# Mutating a minibinder against a Pedobacter zinc-ribbon protein

A histidine, set in a loop between a glycine and an alanine, was the most distinctive residue of the site studied here. The target was a DUF2116 family Zn-ribbon domain-containing protein from Pedobacter frigoris, possibly just one domain of it, and the binder was a 63-residue minibinder. All structures and outcomes came from computation, with no affinity measured.

Target sequence: MEKLKACFFCSRSIKGRSDKRFCNDLCRSSYNYGIRRRTSMLLISHINCTLTRNRRILDKLITAGHAQVSKEVLLSDGFDFEHYTSVVSESFNTYCFCYDLGYQIIGEEQILLIKKEELSGLNS

Starting binder: QSAEEMIEFAEKYPGAPHASEMYRMAKRAGLSDEEIDEILRAFRKKDMKRVKELLRKYVEENQ

Predicted starting complex, target first:
């Protein structure tokens, strides 16, 4: 039934001492690389989902015709102020963007909604 | 803050990049959040006729 231990990476039988976990150094390094890559992919996926949700919230409010909303409106929709793709500073104005849609904090609790195209100066 | 000053600003600096200053001016003029939202929507579209109408209506109404 049970003959040998399986390599942690390739699952093939391995020979040797009971504490041996890999066929060779290549399998060990490939296994460790795979773990690091999976951890990175999970983090990146989470951040992408958060950014996508943020953009969807902004898109909904802008499409409904809002120029500004309270911070509470964004928070109640699940908006995450810790995640954005870019920051644009002009004079004393700082805008945070989730892709092409963004916001500016313009008071203690007021948020200005903005499209990135509106900042480009295309109509200067 | 007078309607005339705000109209002069809107004509010189139209559009979304200047919306935060328009917001601050409207707040100093005593406008409600709803009145400001209406003005900012017209201002972002660069609809100056509408912006002037709203500024005169709401700012002079608060005088």
């Amino acid at each position: 039934m049970e003959k040998l231990k399986a390599c942690f990476f390739c699952s093939r039988s391995i020979k040797g001492r009971s504490d041996k976990r890999f066929c060779n150094d290549l399998c060990r390094s490939s296994y460790n690389y795979g773990i690091r890559r999976r951890t990175s992919m999970l983090l990146i996926s989470h951040i992408n989902c958060t950014l996508t949700r943020n953009r969807r919230i902004l898109d909904k409010l802008i499409t409904a015709g809002h120029a500004q909303v309270s911070k509470e409106v964004l928070l109640s929709d699940g908006f995450d102020f810790e995640h954005y793709t870019s920051v644009v500073s002009e004079s004393f104005n700082t805008y945070c963007f989730c892709y092409d849609l963004g916001y500016q904090i313009i008071g203690e609790e007021q948020i200005l909604l903005i499209k990135k195209e509106e900042l480009s100066g295309l109509n200067s | 803050q007078s309607a005339e000053e705000m109209i002069e600003f809107a004509e010189k600096y139209p559009g979304a990049p200047h919306a935060s200053e328009m917001y601050r001016m409207a707040k100093r003029a005593g406008l409600s959040d709803e009145e400001i939202d209406e003005i900012l929507r017209a201002f972002r579209k660069k609809d100056m006729k509408r912006v002037k109408e709203l500024l005169r209506k709401y700012v002079e109404e608060n005088q």

The starting design, which could not be placed confidently on the target, served as the first lead.

## Round 1: Tyr23 to Ile

The predicted effect of Tyr23 to Ile, in the binder's second helix, was unfavorable. Neither version had a reliable pose, so contacts could not explain the result. Tyrosine stayed.

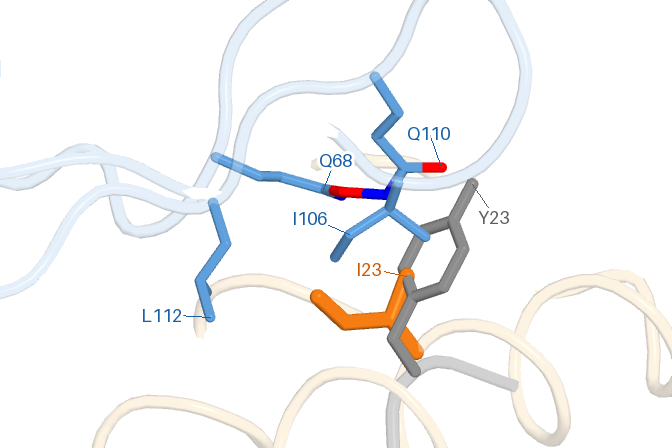
Tyr23 to Ile near target Gln68, Ile106, Gln110 and Leu112, with the old side chain gray, the new one orange and target residues blue. Only one of the repeated predictions is pictured each time, with dashes for its possible hydrogen bonds; some don't hold up in repeat predictions, and the text doesn't count them.

## Round 2: Asp37 to Asn

Asp37 to Asn, in the third helix, was computed to enhance affinity. The previously unplaced binder now docked, with Asn37 resting against target His66 and Ala67 and hydrogen-bonding to the backbone of Ala67 and Gln68. An amide can donate hydrogen bonds as well as accept them, which probably suited this backbone better than a carboxylate did. The variant became the current lead.

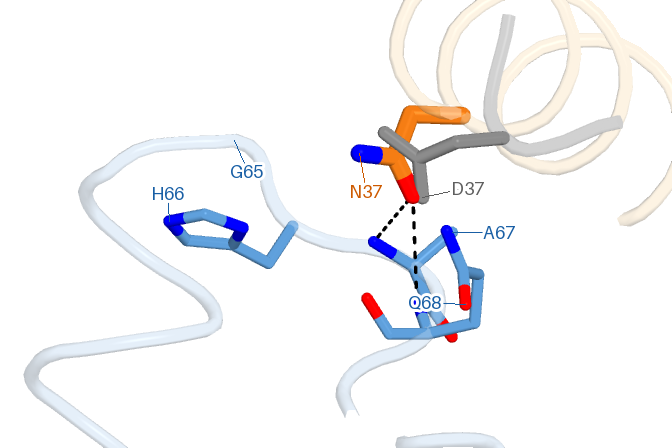
Asp37 to Asn beside target Gly65, His66, Ala67 and Gln68.

## Round 3: Arg44 to Met, Lys46 to Arg

Once Arg44 to Met and Lys46 to Arg were introduced, the modelled binding tightened. In the third helix, Met44 gave up arginine's hydrogen bonds to the backbone of target Ala67 and Leu113, kept contact with Glu118 and reached Leu112. In the following loop, Arg46 still touched target Leu122 and added a bond to the Gly121 backbone.

Binder Ala16 and Ala19 also met target Ile114 and Leu112 respectively, while Tyr23 left Leu112. Better nonpolar packing may have helped, but neither mutation was tested alone. Both were kept.

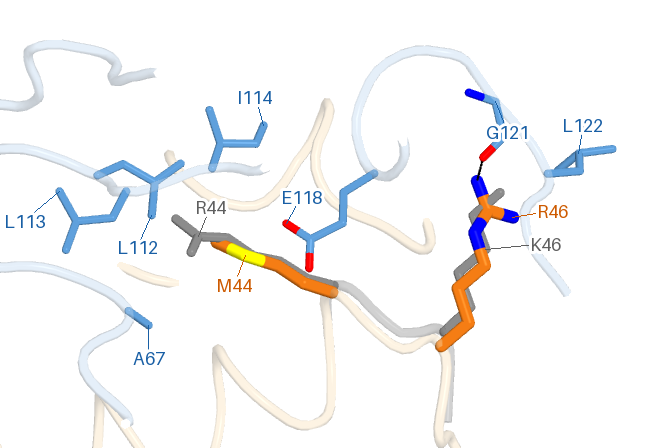
Arg44 to Met and Lys46 to Arg near target Leu112, Glu118, Gly121 and Leu122.

## Round 4: Ser20 to Glu

Ser20 to Glu, in the second helix, had a strongly unfavorable predicted effect. Serine had rested on target Ile106, whereas the variant had no dependable pose. Glutamate may have been too long for the space, and it was dropped.

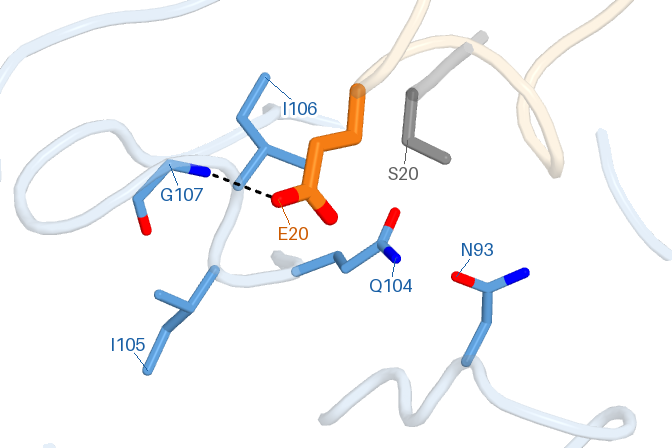
Ser20 to Glu near target Asn93, Gln104 and Ile106.

## Round 5: Asn37 to Met, Arg41 to Ala

Asn37 to Met with Arg41 to Ala sharply reduced computed affinity. In the current lead, these third-helix residues bonded to the target backbone, Asn37 at Ala67 and Gln68, and Arg41 at Gly65. Neither replacement side chain could do the same, which plausibly explained why confident docking was lost. The pair was discarded.

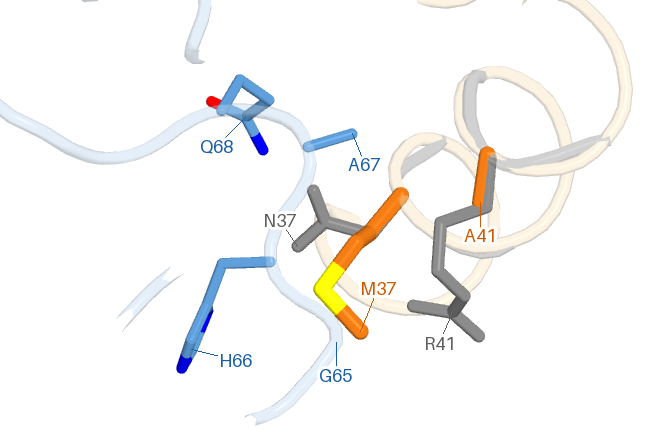
Asn37 to Met and Arg41 to Ala, laid onto the earlier design's pose beside target Gly65, His66, Ala67 and Gln68.

## Round 6: Lys45 to Arg

With Lys45 to Arg in the third helix, the design became a tighter binder in the model. Lysine had made no lasting contact, and arginine only grazed target Glu118 and Asn123. The benefit may have been indirect: binder Arg41 moved its backbone bond from target Gly65 to His66, and both it and Asn37 settled against that histidine, although Ala16 left target Ile114. Arg45 joined the current lead.

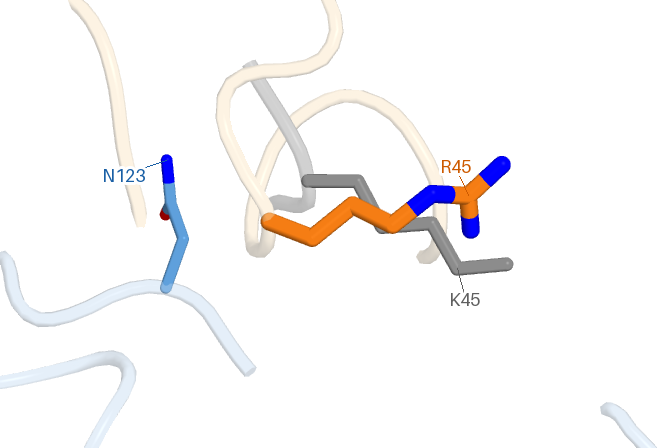
Lys45 to Arg near target Asn123.

## Round 7: Ser20 to Asp, Arg41 to Tyr

The computed effect of Ser20 to Asp with Arg41 to Tyr was highly unfavorable. Asp20 retained the contact with target Ile106. Tyr41 lay against target Gly65 and Ala67 but lost arginine's bonds to the His66 and Leu113 backbone and its salt bridge to Glu118.

Binder Arg45 took up a salt bridge to Glu118, though close to the target's positively charged Lys115. Losing the Arg41 network seemed the likelier cause, and neither mutation was kept.

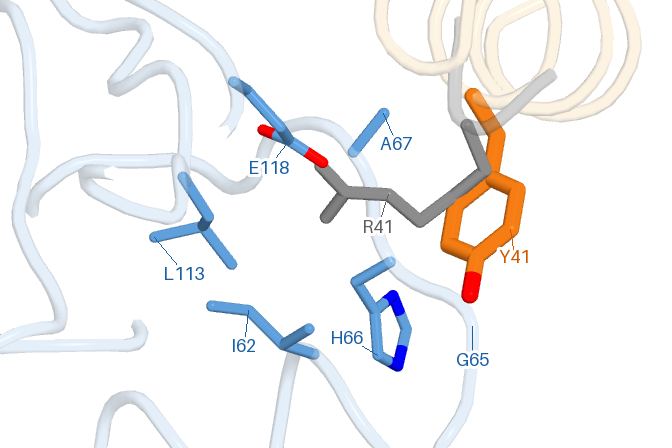
Arg41 to Tyr among target Gly65, His66, Ala67, Leu113 and Glu118.

## Round 8: Arg24 to Lys, Leu40 to Ile

Arg24 to Lys with Leu40 to Ile greatly lowered predicted affinity. Lys24, in the second helix, brushed target Ile106 as arginine had, and Ile40, in the third, still met Ala67. However, binder Arg41 lost its hold on target His66. Isoleucine's branching near the backbone may have disturbed that neighbor, though the two mutations were not separated. The current lead stood.

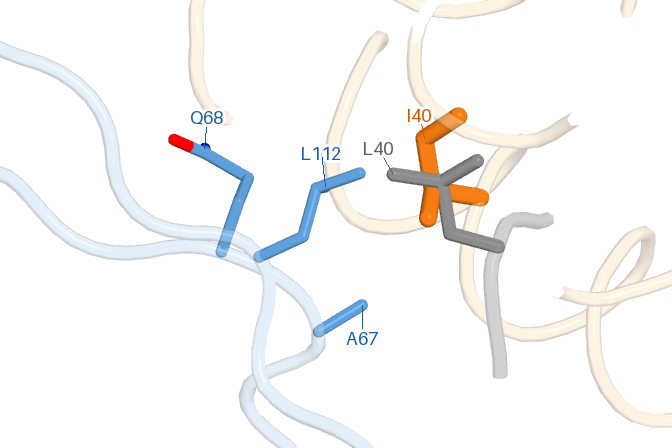
Leu40 to Ile near target Ala67, Gln68 and Leu112.

## Round 9: Pro17 to Asn, Arg41 to Val

After Pro17 to Asn and Arg41 to Val, the binder was expected to bind more weakly. Loop residue Pro17 had touched target Leu119 and bonded through its backbone to Asn93. Asn17 kept the Leu119 contact and bonded instead to Glu90, Tyr95 and Ser120. Val41 merely skimmed target Gly65 and Ala67. The new bonds apparently could not make up for arginine's backbone bonds and salt bridge, and the pair was set aside.

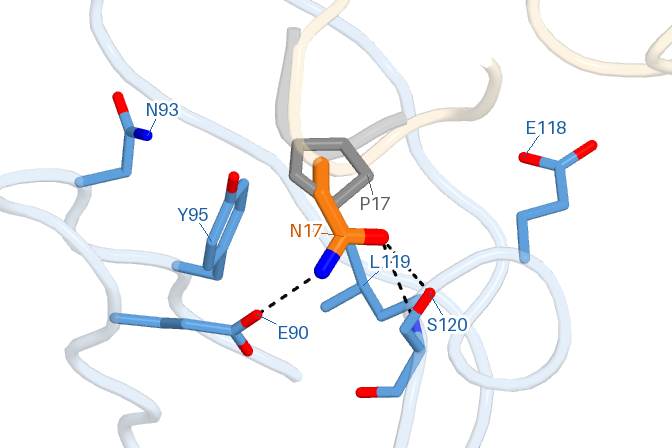
Pro17 to Asn near target Glu90, Asn93, Tyr95, Leu119 and Ser120.

## Round 10: Met44 to Ile, Arg46 to Glu

Met44 to Ile with Arg46 to Glu proved very unfavorable in the prediction. Ile44 touched target Glu118 in place of Ala67 and Leu112, Glu46 lost a faint contact with Gly121, and binder Arg41 slipped from target His66 back to Gly65. Shorter reach at position 44 or added negative charge near Glu118 could have contributed. Neither was adopted.

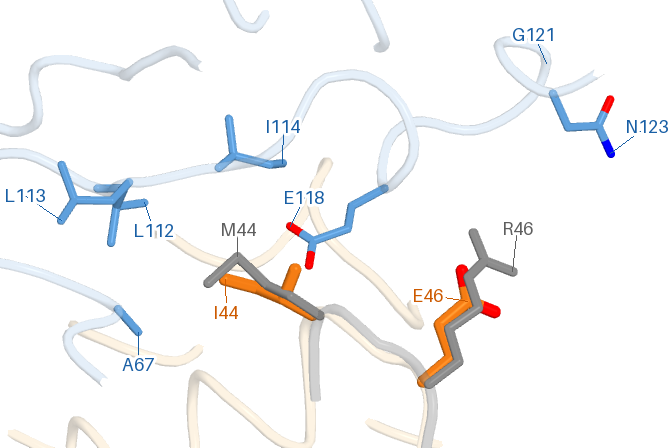
Met44 to Ile and Arg46 to Glu near target Ala67, Leu112, Glu118 and Gly121.

## Round 11: Ser20 to Glu

Ser20 to Glu, retried with Arg45 now present, again cut computed affinity steeply. This time the binder docked and glutamate touched target Ile106 as serine had, so the contacts left the penalty unexplained. Serine remained.

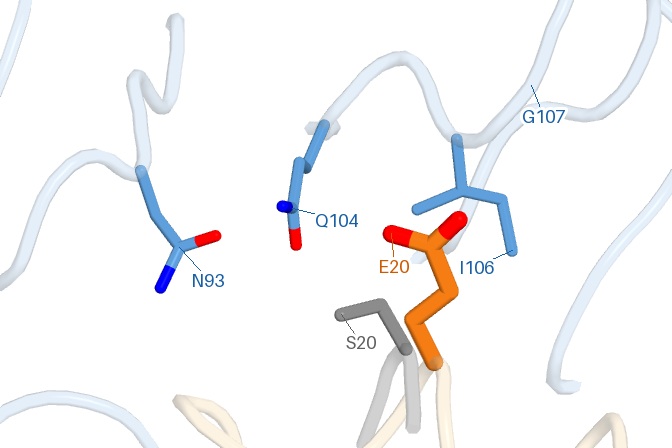
Ser20 to Glu beside target Asn93, Gln104, Ile106 and Gly107.

## Round 12: Arg45 to Pro, Arg46 to Tyr

Introducing Arg45 to Pro and Arg46 to Tyr made a weaker predicted binder. Pro45 grazed only target Glu118, while Tyr46 lightly touched Glu118, Gly121 and Leu122. Binder Arg41 lost its bond to the target His66 backbone, perhaps because proline distorted the end of their shared helix. Both arginines were retained.

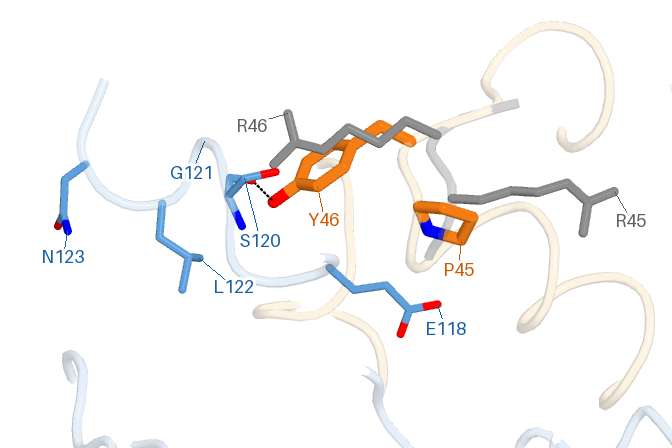
Arg45 to Pro and Arg46 to Tyr near target Glu118, Gly121, Leu122 and Asn123.

## Round 13: Asp33 to Asn, Met48 to Leu

The modelled effect of Asp33 to Asn with Met48 to Leu was favorable. Position 33, in the third helix, brushed target Gln68 before and after, and position 48, in the fourth, had no stable contact either way. The contacts offered no explanation, but both mutations entered the current lead.

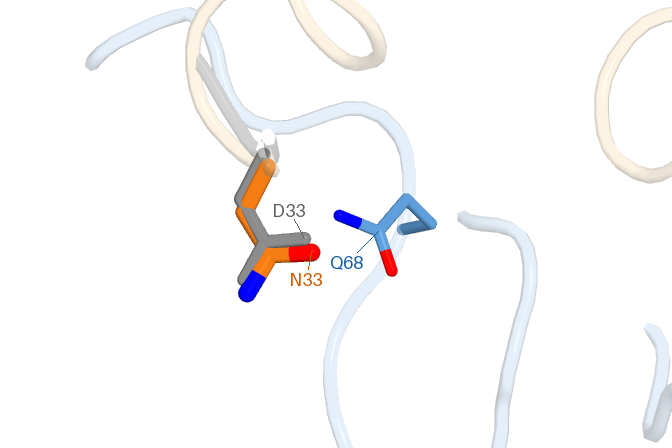
Asp33 to Asn beside target Gln68.

## Round 14: Leu40 to His

Leu40 to His was predicted to reduce affinity severely. Leucine had packed against target Ala67 and Gln68, and with histidine no trustworthy pose emerged. A rigid, polar ring probably fitted this spot poorly, so leucine stayed.

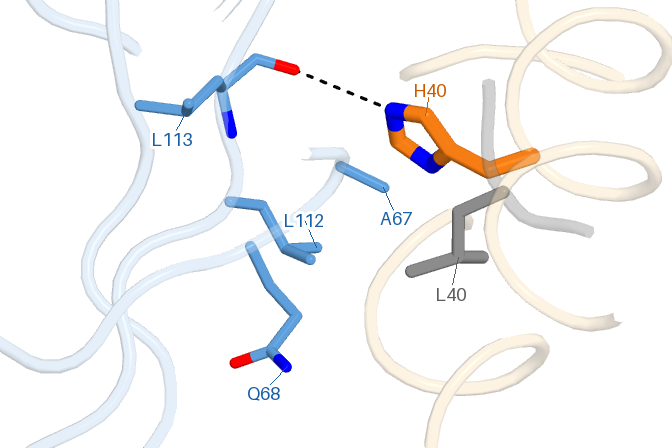
Leu40 to His near target Ala67, Gln68, Leu112 and Leu113.

## Round 15: Ser20 to Asp, Ile39 to Val

Once Ser20 to Asp and Ile39 to Val were in place, predicted binding strengthened. Asp20 exchanged serine's packing on target Ile106 for light contacts with Asn93, Gln104, Ile106 and Leu112. Position 39, in the third helix, still made no steady contact, while binder Met44 gained target Ile114.

Neither mutation could be credited alone, but aspartate's acceptability suggested that glutamate had suffered from its length more than its charge. Both were carried forward.

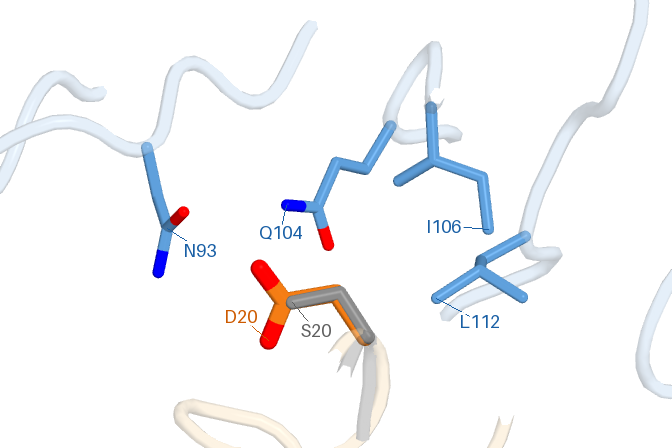
Ser20 to Asp among target Asn93, Gln104, Ile106 and Leu112.

## Round 16: Asn33 to Thr, Arg41 to Met

Asn33 to Thr with Arg41 to Met had a markedly unfavorable computed effect. Thr33 skimmed target Gln68 as before, but Met41 kept only the Ala67 contact, without the backbone bonds or salt bridge. Binder Ile36, Asn37 and Met44 each lost a packing contact too. A long side chain seemed insufficient without arginine's charged tip, and the variant was dropped.

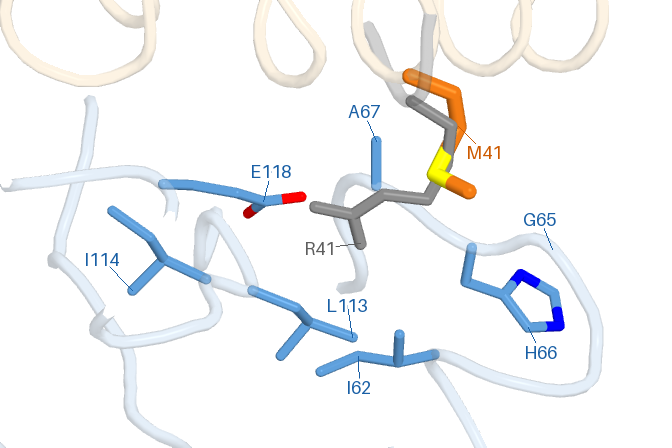
Arg41 to Met among target His66, Ala67, Leu113 and Glu118.

## Round 17: Asn37 to Gln, Met44 to Ser

Asn37 to Gln with Met44 to Ser caused a large fall in predicted affinity, and the pose became uncertain. The longer amide may have overshot target Ala67 and Gln68, while serine was probably too small to replace methionine against Ile114 and Glu118. The current lead was unchanged.

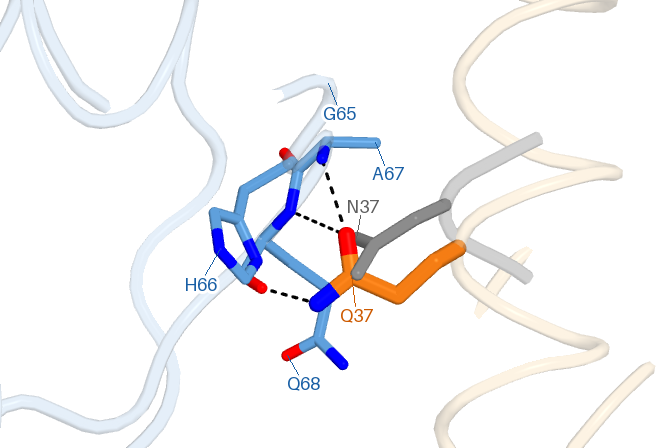
Asn37 to Gln beside target Gly65, His66, Ala67 and Gln68.

## The final design

The best design came from round 15. It carried Asp20, Asn33, Asn37, Val39, Met44, Arg45, Arg46 and Leu48, docked confidently and was predicted to bind far better than the start.

Final binder: QSAEEMIEFAEKYPGAPHADEMYRMAKRAGLSNEEINEVLRAFMRRDLKRVKELLRKYVEENQ

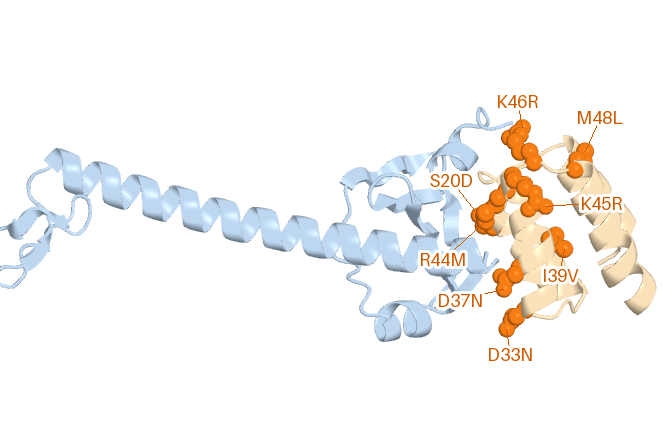
The final complex, with the target pale blue, the binder pale orange and side chains that differ from the start as orange spheres.

## What this target wants from a binder

The predictions favored one helix face carrying a short amide, a positive charge and nonpolar side chains. Binder Asn37 bonded to target Gln68 and the Ala67 backbone. Arg41 linked the target's His66 and Leu113 backbone with Glu118, and every variant lacking it fared worse, although each carried a second mutation. Binder Leu40 covered target Ala67 and Gln68, Ile36 met Gln68, and flexible Met44 reached Ile114 and Glu118.

Alongside that helix, binder Tyr23 spanned target Gln68, Ile106, Gln110 and Leu112. Ala16 touched target Glu118, and Pro17 met Asn93 and Leu119. Arginine was preferred to lysine at binder position 45, and position 20 accepted the short serine or aspartate.

The models argued against glutamate at 20, isoleucine at 23, aspartate at 37 and histidine at 40. Less certainly, because the mutations came in pairs, they disfavored longer side chains at 37, shorter ones at 44, and changes that loosened Arg41's hold on the target's His66.